Scientist: The target is a transglycosylase SLT domain-containing protein from Pseudomonadota: MTQKPAVGSQSAQLTTTKDTNESARLIEIRALVEANNRSKLGTDLIICQIYMESRFDAHAGAGHDARGLMQMQRQGVQQVFKYRKQKELGHMPSDAQTQAAFAEGAALHDSNAIFDEATNIGLGTEYMQYWLDTSPSIAAAYARYRGVANGIYYKKISECAERLHADPTSMQLLREMVK

The starting nanobody, numbered sequentially along the chain, is: QVQLVESGGALVQPGGSLRLSCAASGFTVSSYLMRWYRQAPGKEREWVAAISRILSYTTYEDSVKGRFTISRDDARNTVYLQMNSLKPEDTAVYYCAAVERSYSPILLVDDSYTHWGQGTQVTVSS

Predicted complex (target, then binder):
Amino acid sequence: MTQKPAVGSQSAQLTTTKDTNESARLIEIRALVEANNRSKLGTDLIICQIYMESRFDAHAGAGHDARGLMQMQRQGVQQVFKYRKQKELGHMPSDAQTQAAFAEGAALHDSNAIFDEATNIGLGTEYMQYWLDTSPSIAAAYARYRGVANGIYYKKISECAERLHADPTSMQLLREMVK
Amino acid sequence: QVQLVESGGALVQPGGSLRLSCAASGFTVSSYLMRWYRQAPGKEREWVAAISRILSYTTYEDSVKGRFTISRDDARNTVYLQMNSLKPEDTAVYYCAAVERSYSPILLVDDSYTHWGQGTQVTVSS
Repeated sequence: MTQKPAVGSQSAQLTTTKDTNESARLIEIRALVEANNRSKLGTDLIICQIYMESRFDAHAGAGHDARGLMQMQRQGVQQVFKYRKQKELGHMPSDAQTQAAFAEGAALHDSNAIFDEATNIGLGTEYMQYWLDTSPSIAAAYARYRGVANGIYYKKISECAERLHADPTSMQLLREMVK
Repeated sequence: QVQLVESGGALVQPGGSLRLSCAASGFTVSSYLMRWYRQAPGKEREWVAAISRILSYTTYEDSVKGRFTISRDDARNTVYLQMNSLKPEDTAVYYCAAVERSYSPILLVDDSYTHWGQGTQVTVSS
């Protein structure tokens, strides 16, 4: 068979192109996480978290408080900057140092820089590491990150991460996680 | 046996340049997340630069961004750190690290799966 119907061929190519673009995006996200993960959490777990938060849309949440790949809220970015200052000092920052760190975090969150993929992943994984450092378990850290105590968020992303680890290019696993 | 050997550390004046090399044996650098770290006297070891396995994405610590460049030469199985516009604050022992892909989807960290070199000294002084 050397000739295909013109209409059917166009539809198949558009569908194939879309599926190829989504698989290529997953590869890009994996590379970004490998390079920018500032937590002790696994690469597959962070990938699943990003998909849950933004569906890999770097500009998710434009005009809203939760922004970018990891849906960083203003308060979360402020906490990251305070935590950076705390680590630099080796002790809790003063009230004045805290307010300066919060101002810096707010300025970044309120700028277009929050949507930069590397920056957003770095901030989001630092925020996860803050919760890991201050929580009794990974599940508790995720509950605090999400702001919901029922455990469904962590359960979904951890189960997806196990499956994605075994099948690292599967967009289907990510789509199933969010249904 | 996995080995990482750093070289290229030297005494250099402020504003100077150095290229560090990290030659790997026993594994392929393109199969690992490769990172540079540094440790200044009296400080904890800090990451400096990383290059991803896939697509060779690079990232840098803020204080070196624009001055340092990480690269990978798969044919020579070697990772480089080009350091330009060096400052006294860059004085440290520099370590190359190969981070195995996590065998746990939940946690990256088990130190038995990160391979370290012995380090190379960089001193920036007038």

All structures and binding effects here are computed predictions, not experimental measurements.

How do serine in place of the binder's Ile54 and arginine in place of its Pro105 affect affinity?

Colleague: Predicted affinity decreases sharply. Ile54, in CDR2, rests on target Arg30 and Ala31. Pro105, in CDR3, nestles against target Asp44, Ala161, Glu162 and His165, with a backbone hydrogen bond to Leu45. The mutant has no reliable pose. Arginine may be too bulky, but either substitution could be responsible.

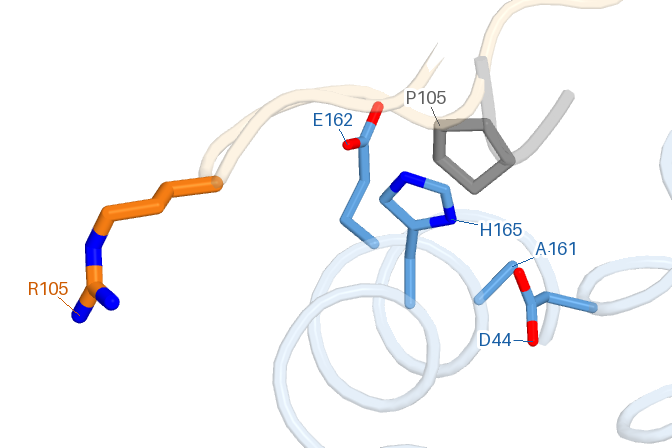
Arginine (orange) in place of Pro105 (gray), overlaid on the parent's pose, with target Asp44, Ala161, Glu162 and His165 (blue). The close-ups each come from a single predicted structure, whose polar contacts are dashed; only those that persist from model to model count as bonds in the text.

Scientist: Is binding lower or higher with histidine in place of Leu108, in CDR3?

Colleague: Lower, as modelled. Leucine lies against target Leu41 and Gly42, its backbone bonded to Lys40. The mutant cannot be placed confidently; a polar ring may suit this loop poorly.

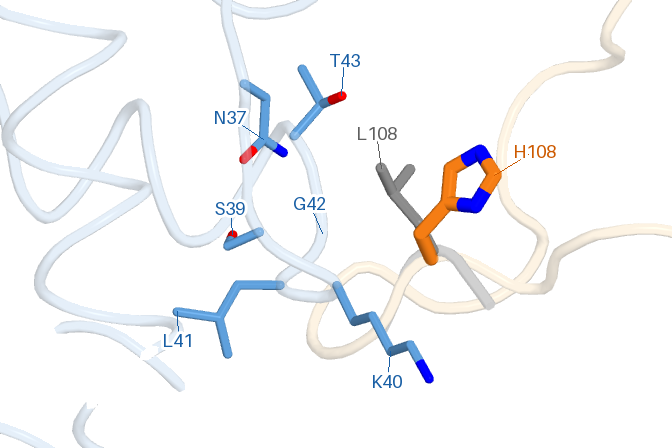
Histidine in place of Leu108, beside target Lys40, Leu41 and Gly42.

Scientist: What does valine in place of CDR3's Arg101 do?

Colleague: It greatly strengthens predicted binding, and this mutant becomes the parent. Arginine forms a salt bridge with target Asp44 and a hydrogen bond to the His165 backbone, but sits near the positive Arg30. Valine only grazes target His165, while binder Ile106 takes over from Pro105 against that helix. Relief of charge repulsion plausibly outweighs the lost bonds.

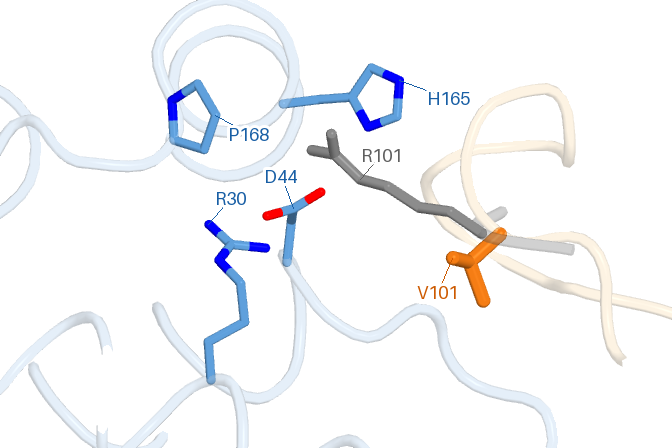
Valine in place of Arg101, with target Arg30, Asp44 and His165.

Scientist: Describe the change with histidine in place of Tyr57, in CDR2.

Colleague: Predicted affinity falls steeply. Both rings touch target Ala31 and Leu32, though binder Ile54 loses contact with target Arg30. The smaller, more polar histidine may cover this hydrophobic patch less well.

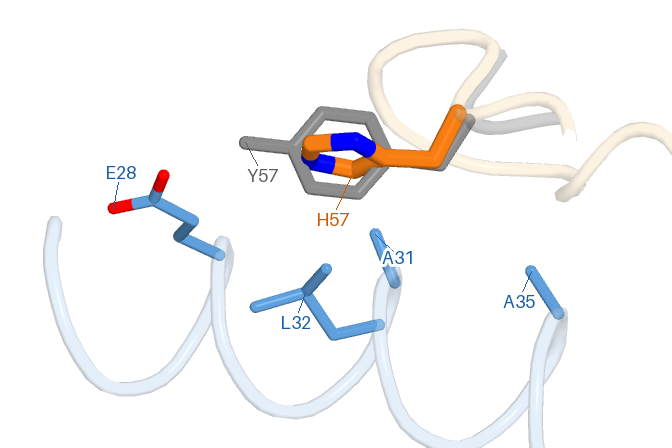
Histidine in place of Tyr57, beside target Ala31 and Leu32.

Scientist: Evaluate alanine in place of Leu33, in CDR1.

Colleague: Computed affinity increases, so alanine stays. Leucine presses on target Glu34, which alanine hardly reaches. Binder Ile54 and Val101 now meet that glutamate, and Val101's backbone bonds to target Thr43, although binder Ile106 leaves target Ala161, Glu162 and His165. The smaller residue seems to make room for its neighbours.

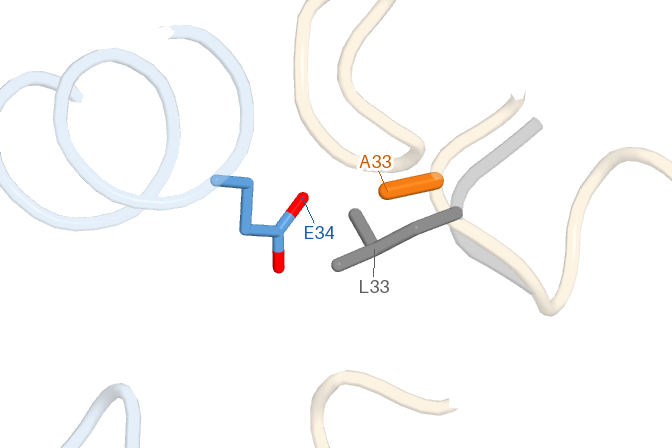
Alanine in place of Leu33, with target Glu34.

Scientist: Is binding lower or higher with lysine in place of CDR3's Val109?

Colleague: Much lower, by prediction. Neither residue touches the target steadily. Elsewhere, binder Arg35 loses its hydrogen bond to target Asn37, and binder Ile54 and Thr59 lose contact with target Glu34 and Ala35, respectively. The effect appears indirect.

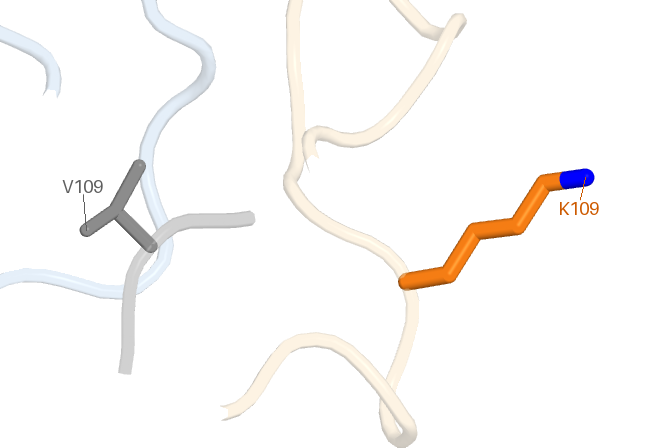
Lysine in place of Val109, with the parent overlaid on the mutant's pose.

Scientist: What do glycine in place of Val101 and valine in place of Leu108 do together?

Colleague: They greatly weaken modelled binding. Glycine gives up the contact with target Glu34 and the bond to Thr43. Binder Val108 keeps the backbone bond to target Lys40 but misses Gly42. Binder Arg53 and Ile54 also stop packing against target Glu34. Both substitutions remove nonpolar surface, and their effects cannot be separated.

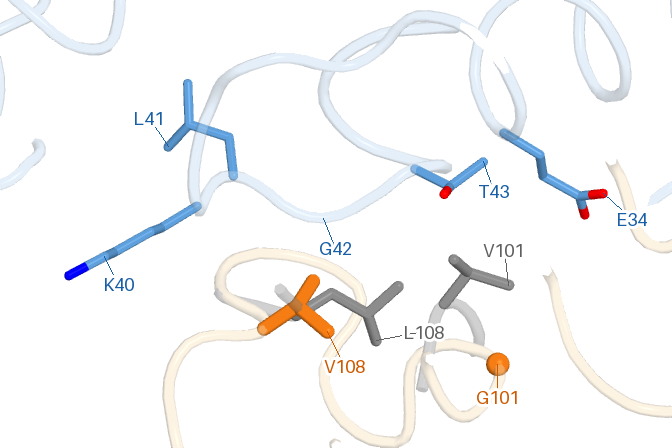
Glycine in place of Val101 and valine in place of Leu108, with target Glu34, Lys40, Gly42 and Thr43.

Scientist: How does affinity change with alanine in place of CDR3's Ser102?

Colleague: Predicted affinity falls sharply, and no dependable pose emerges. Serine only brushes target His165, so its contacts don't explain this. Its hydroxyl might help shape the loop.

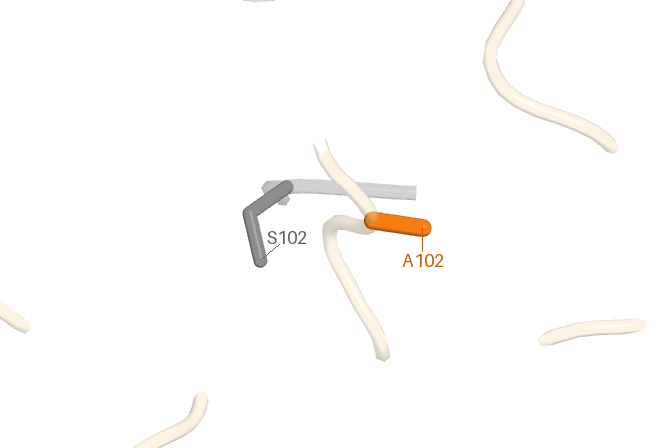
Alanine in place of Ser102, overlaid on the parent's pose.

Scientist: What is the effect of aspartate in place of Ile106, further along that loop?

Colleague: Expected affinity decreases greatly. Isoleucine sits against target Leu45 and Ser158, its backbone bonded to Gly42. The mutant finds no convincing pose, probably because burying a charge on this partly hydrophobic surface is costly.

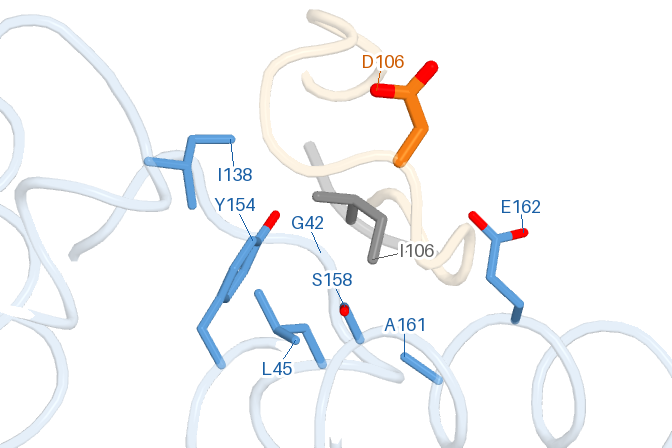
Aspartate in place of Ile106, overlaid on the parent's pose, with target Gly42, Leu45 and Ser158.

Scientist: Is binding lower or higher with lysine in place of CDR3's Ser104?

Colleague: Neither; it is predicted to be essentially the same, so the parent stays. Serine skims target Gly42 and His165, lysine only His165. Binder Pro105 loses its backbone bond, and Ile106 its packing, with target Leu45. New contacts may compensate: binder Tyr103 with target Gly42, and binder Leu108 with target Leu132.

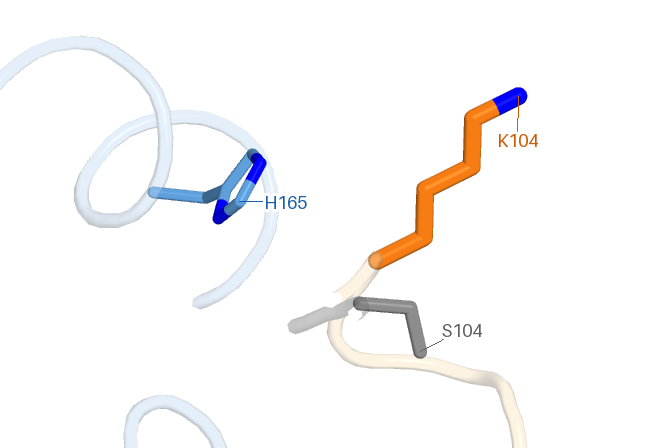
Lysine in place of Ser104, with target His165.

Scientist: And what does threonine in place of Ser104 do?

Colleague: It weakens predicted binding. Threonine also just skims target His165, and the bond to Leu45 again disappears. This time binder Val101 loses its bond to target Thr43 too, and binder Ile106 trades target Ser158 for Glu162. Branching close to the backbone may distort the loop in a way lysine does not.

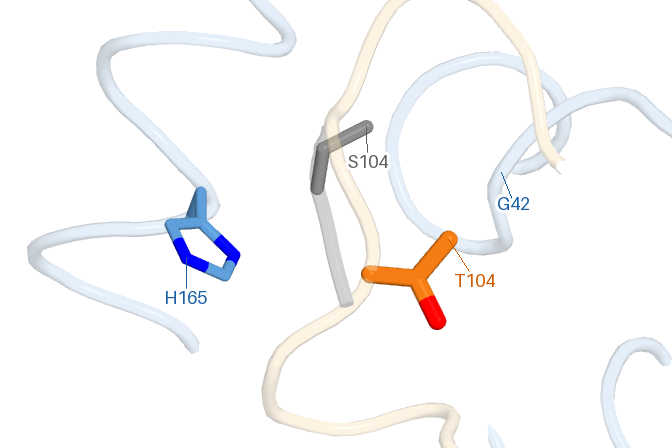
Threonine in place of Ser104, with target Gly42 and His165.

Scientist: Describe the change with asparagine in place of Pro105.

Colleague: Predicted affinity falls. Proline lies against target Ala161, Glu162 and His165 and bonds to Leu45, whereas asparagine makes no lasting contact. Binder Ile54, Val101 and Ile106 lose contacts too, though Leu107 reaches target Leu45. Proline's ring probably supplies both packing and rigidity.

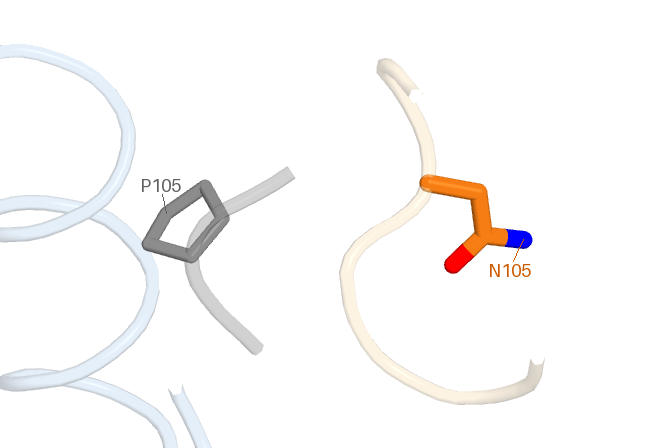
Asparagine in place of Pro105, with the parent overlaid on the mutant's pose.

Scientist: Evaluate arginine in place of Val101.

Colleague: Computed affinity decreases sharply. The salt bridge to target Asp44 returns, but so does the closeness to Arg30, and valine's contacts with Glu34 and Thr43 vanish. This again suggests that the salt bridge cannot repay arginine's cost here.

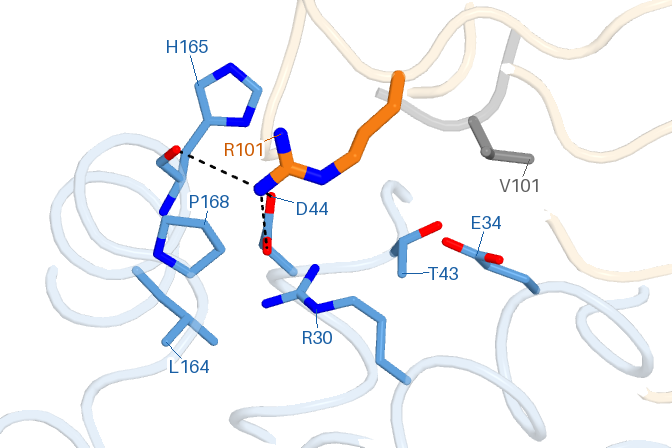
Arginine in place of Val101, with target Arg30, Glu34, Thr43 and Asp44.

Scientist: Is binding lower or higher with aspartate in place of Glu100 and arginine in place of Tyr103, both in CDR3?

Colleague: Higher, as modelled, and both are carried forward. Before and after, position 100 has no stable target contact and position 103 only grazes target His165. Binder Pro105 gains contact with target Asp44, while binder Val101 loses its bond to target Thr43. These shifts don't clearly explain the gain, and neither substitution can be credited alone.

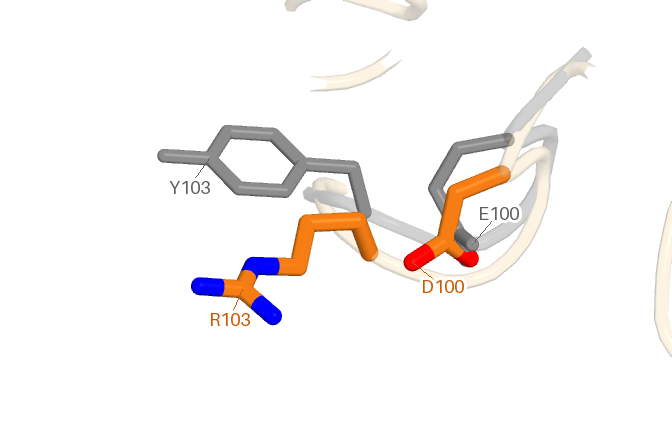
Aspartate in place of Glu100 and arginine in place of Tyr103.

Scientist: What does valine in place of CDR2's Thr59 do?

Colleague: It greatly weakens predicted binding. Both residues fit against target Ala35 and Asn36, but only threonine hydrogen-bonds to Asn36. Their shapes are so similar that the missing hydroxyl is the likely cause.

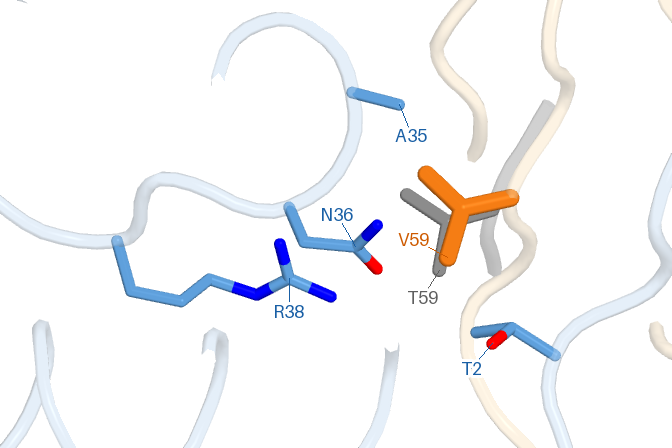
Valine in place of Thr59, beside target Ala35 and Asn36.

Scientist: Which design ranks best overall?

Colleague: The one with Ala33, Asp100, Val101 and Arg103, predicted to bind far better than the start: QVQLVESGGALVQPGGSLRLSCAASGFTVSSYAMRWYRQAPGKEREWVAAISRILSYTTYEDSVKGRFTISRDDARNTVYLQMNSLKPEDTAVYYCAAVDVSRSPILLVDDSYTHWGQGTQVTVSS

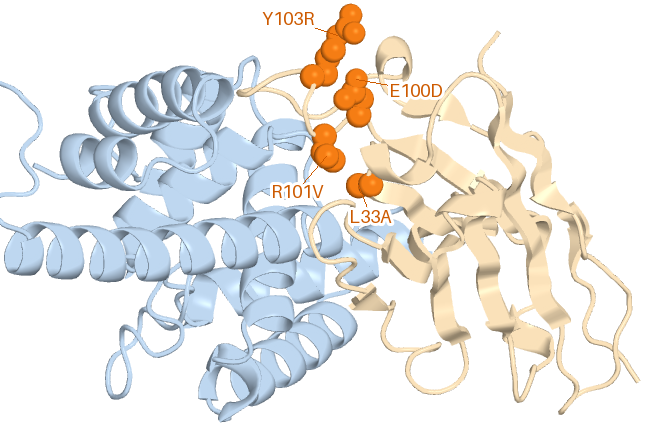
The final complex, with the target pale blue, the binder pale orange and side chains differing from the start as orange spheres.

Scientist: So what does this target want from a binder?

Colleague: The predictions favor two gripping surfaces. CDR2 covers the target helix from Ile27 to Asn36, using nonpolar Ile54 and Leu55, a large aromatic ring at 57, a hydroxyl at 59 and Arg53's salt bridge to target Glu34. CDR3 bonds backbone to backbone with target Lys40, Gly42 and Leu45, and does best with proline at 105, hydrophobic isoleucine at 106 and leucine at 108.

They also favor a small residue at binder position 33, uncharged valine at 101, and Asp100 together with Arg103. Ser102 and Val109 are worth keeping despite scant contact, and position 104 accepts serine or lysine more readily than threonine. They argue against a negative charge at 106, and against arginine at 101, where a salt bridge comes with a like charge close by.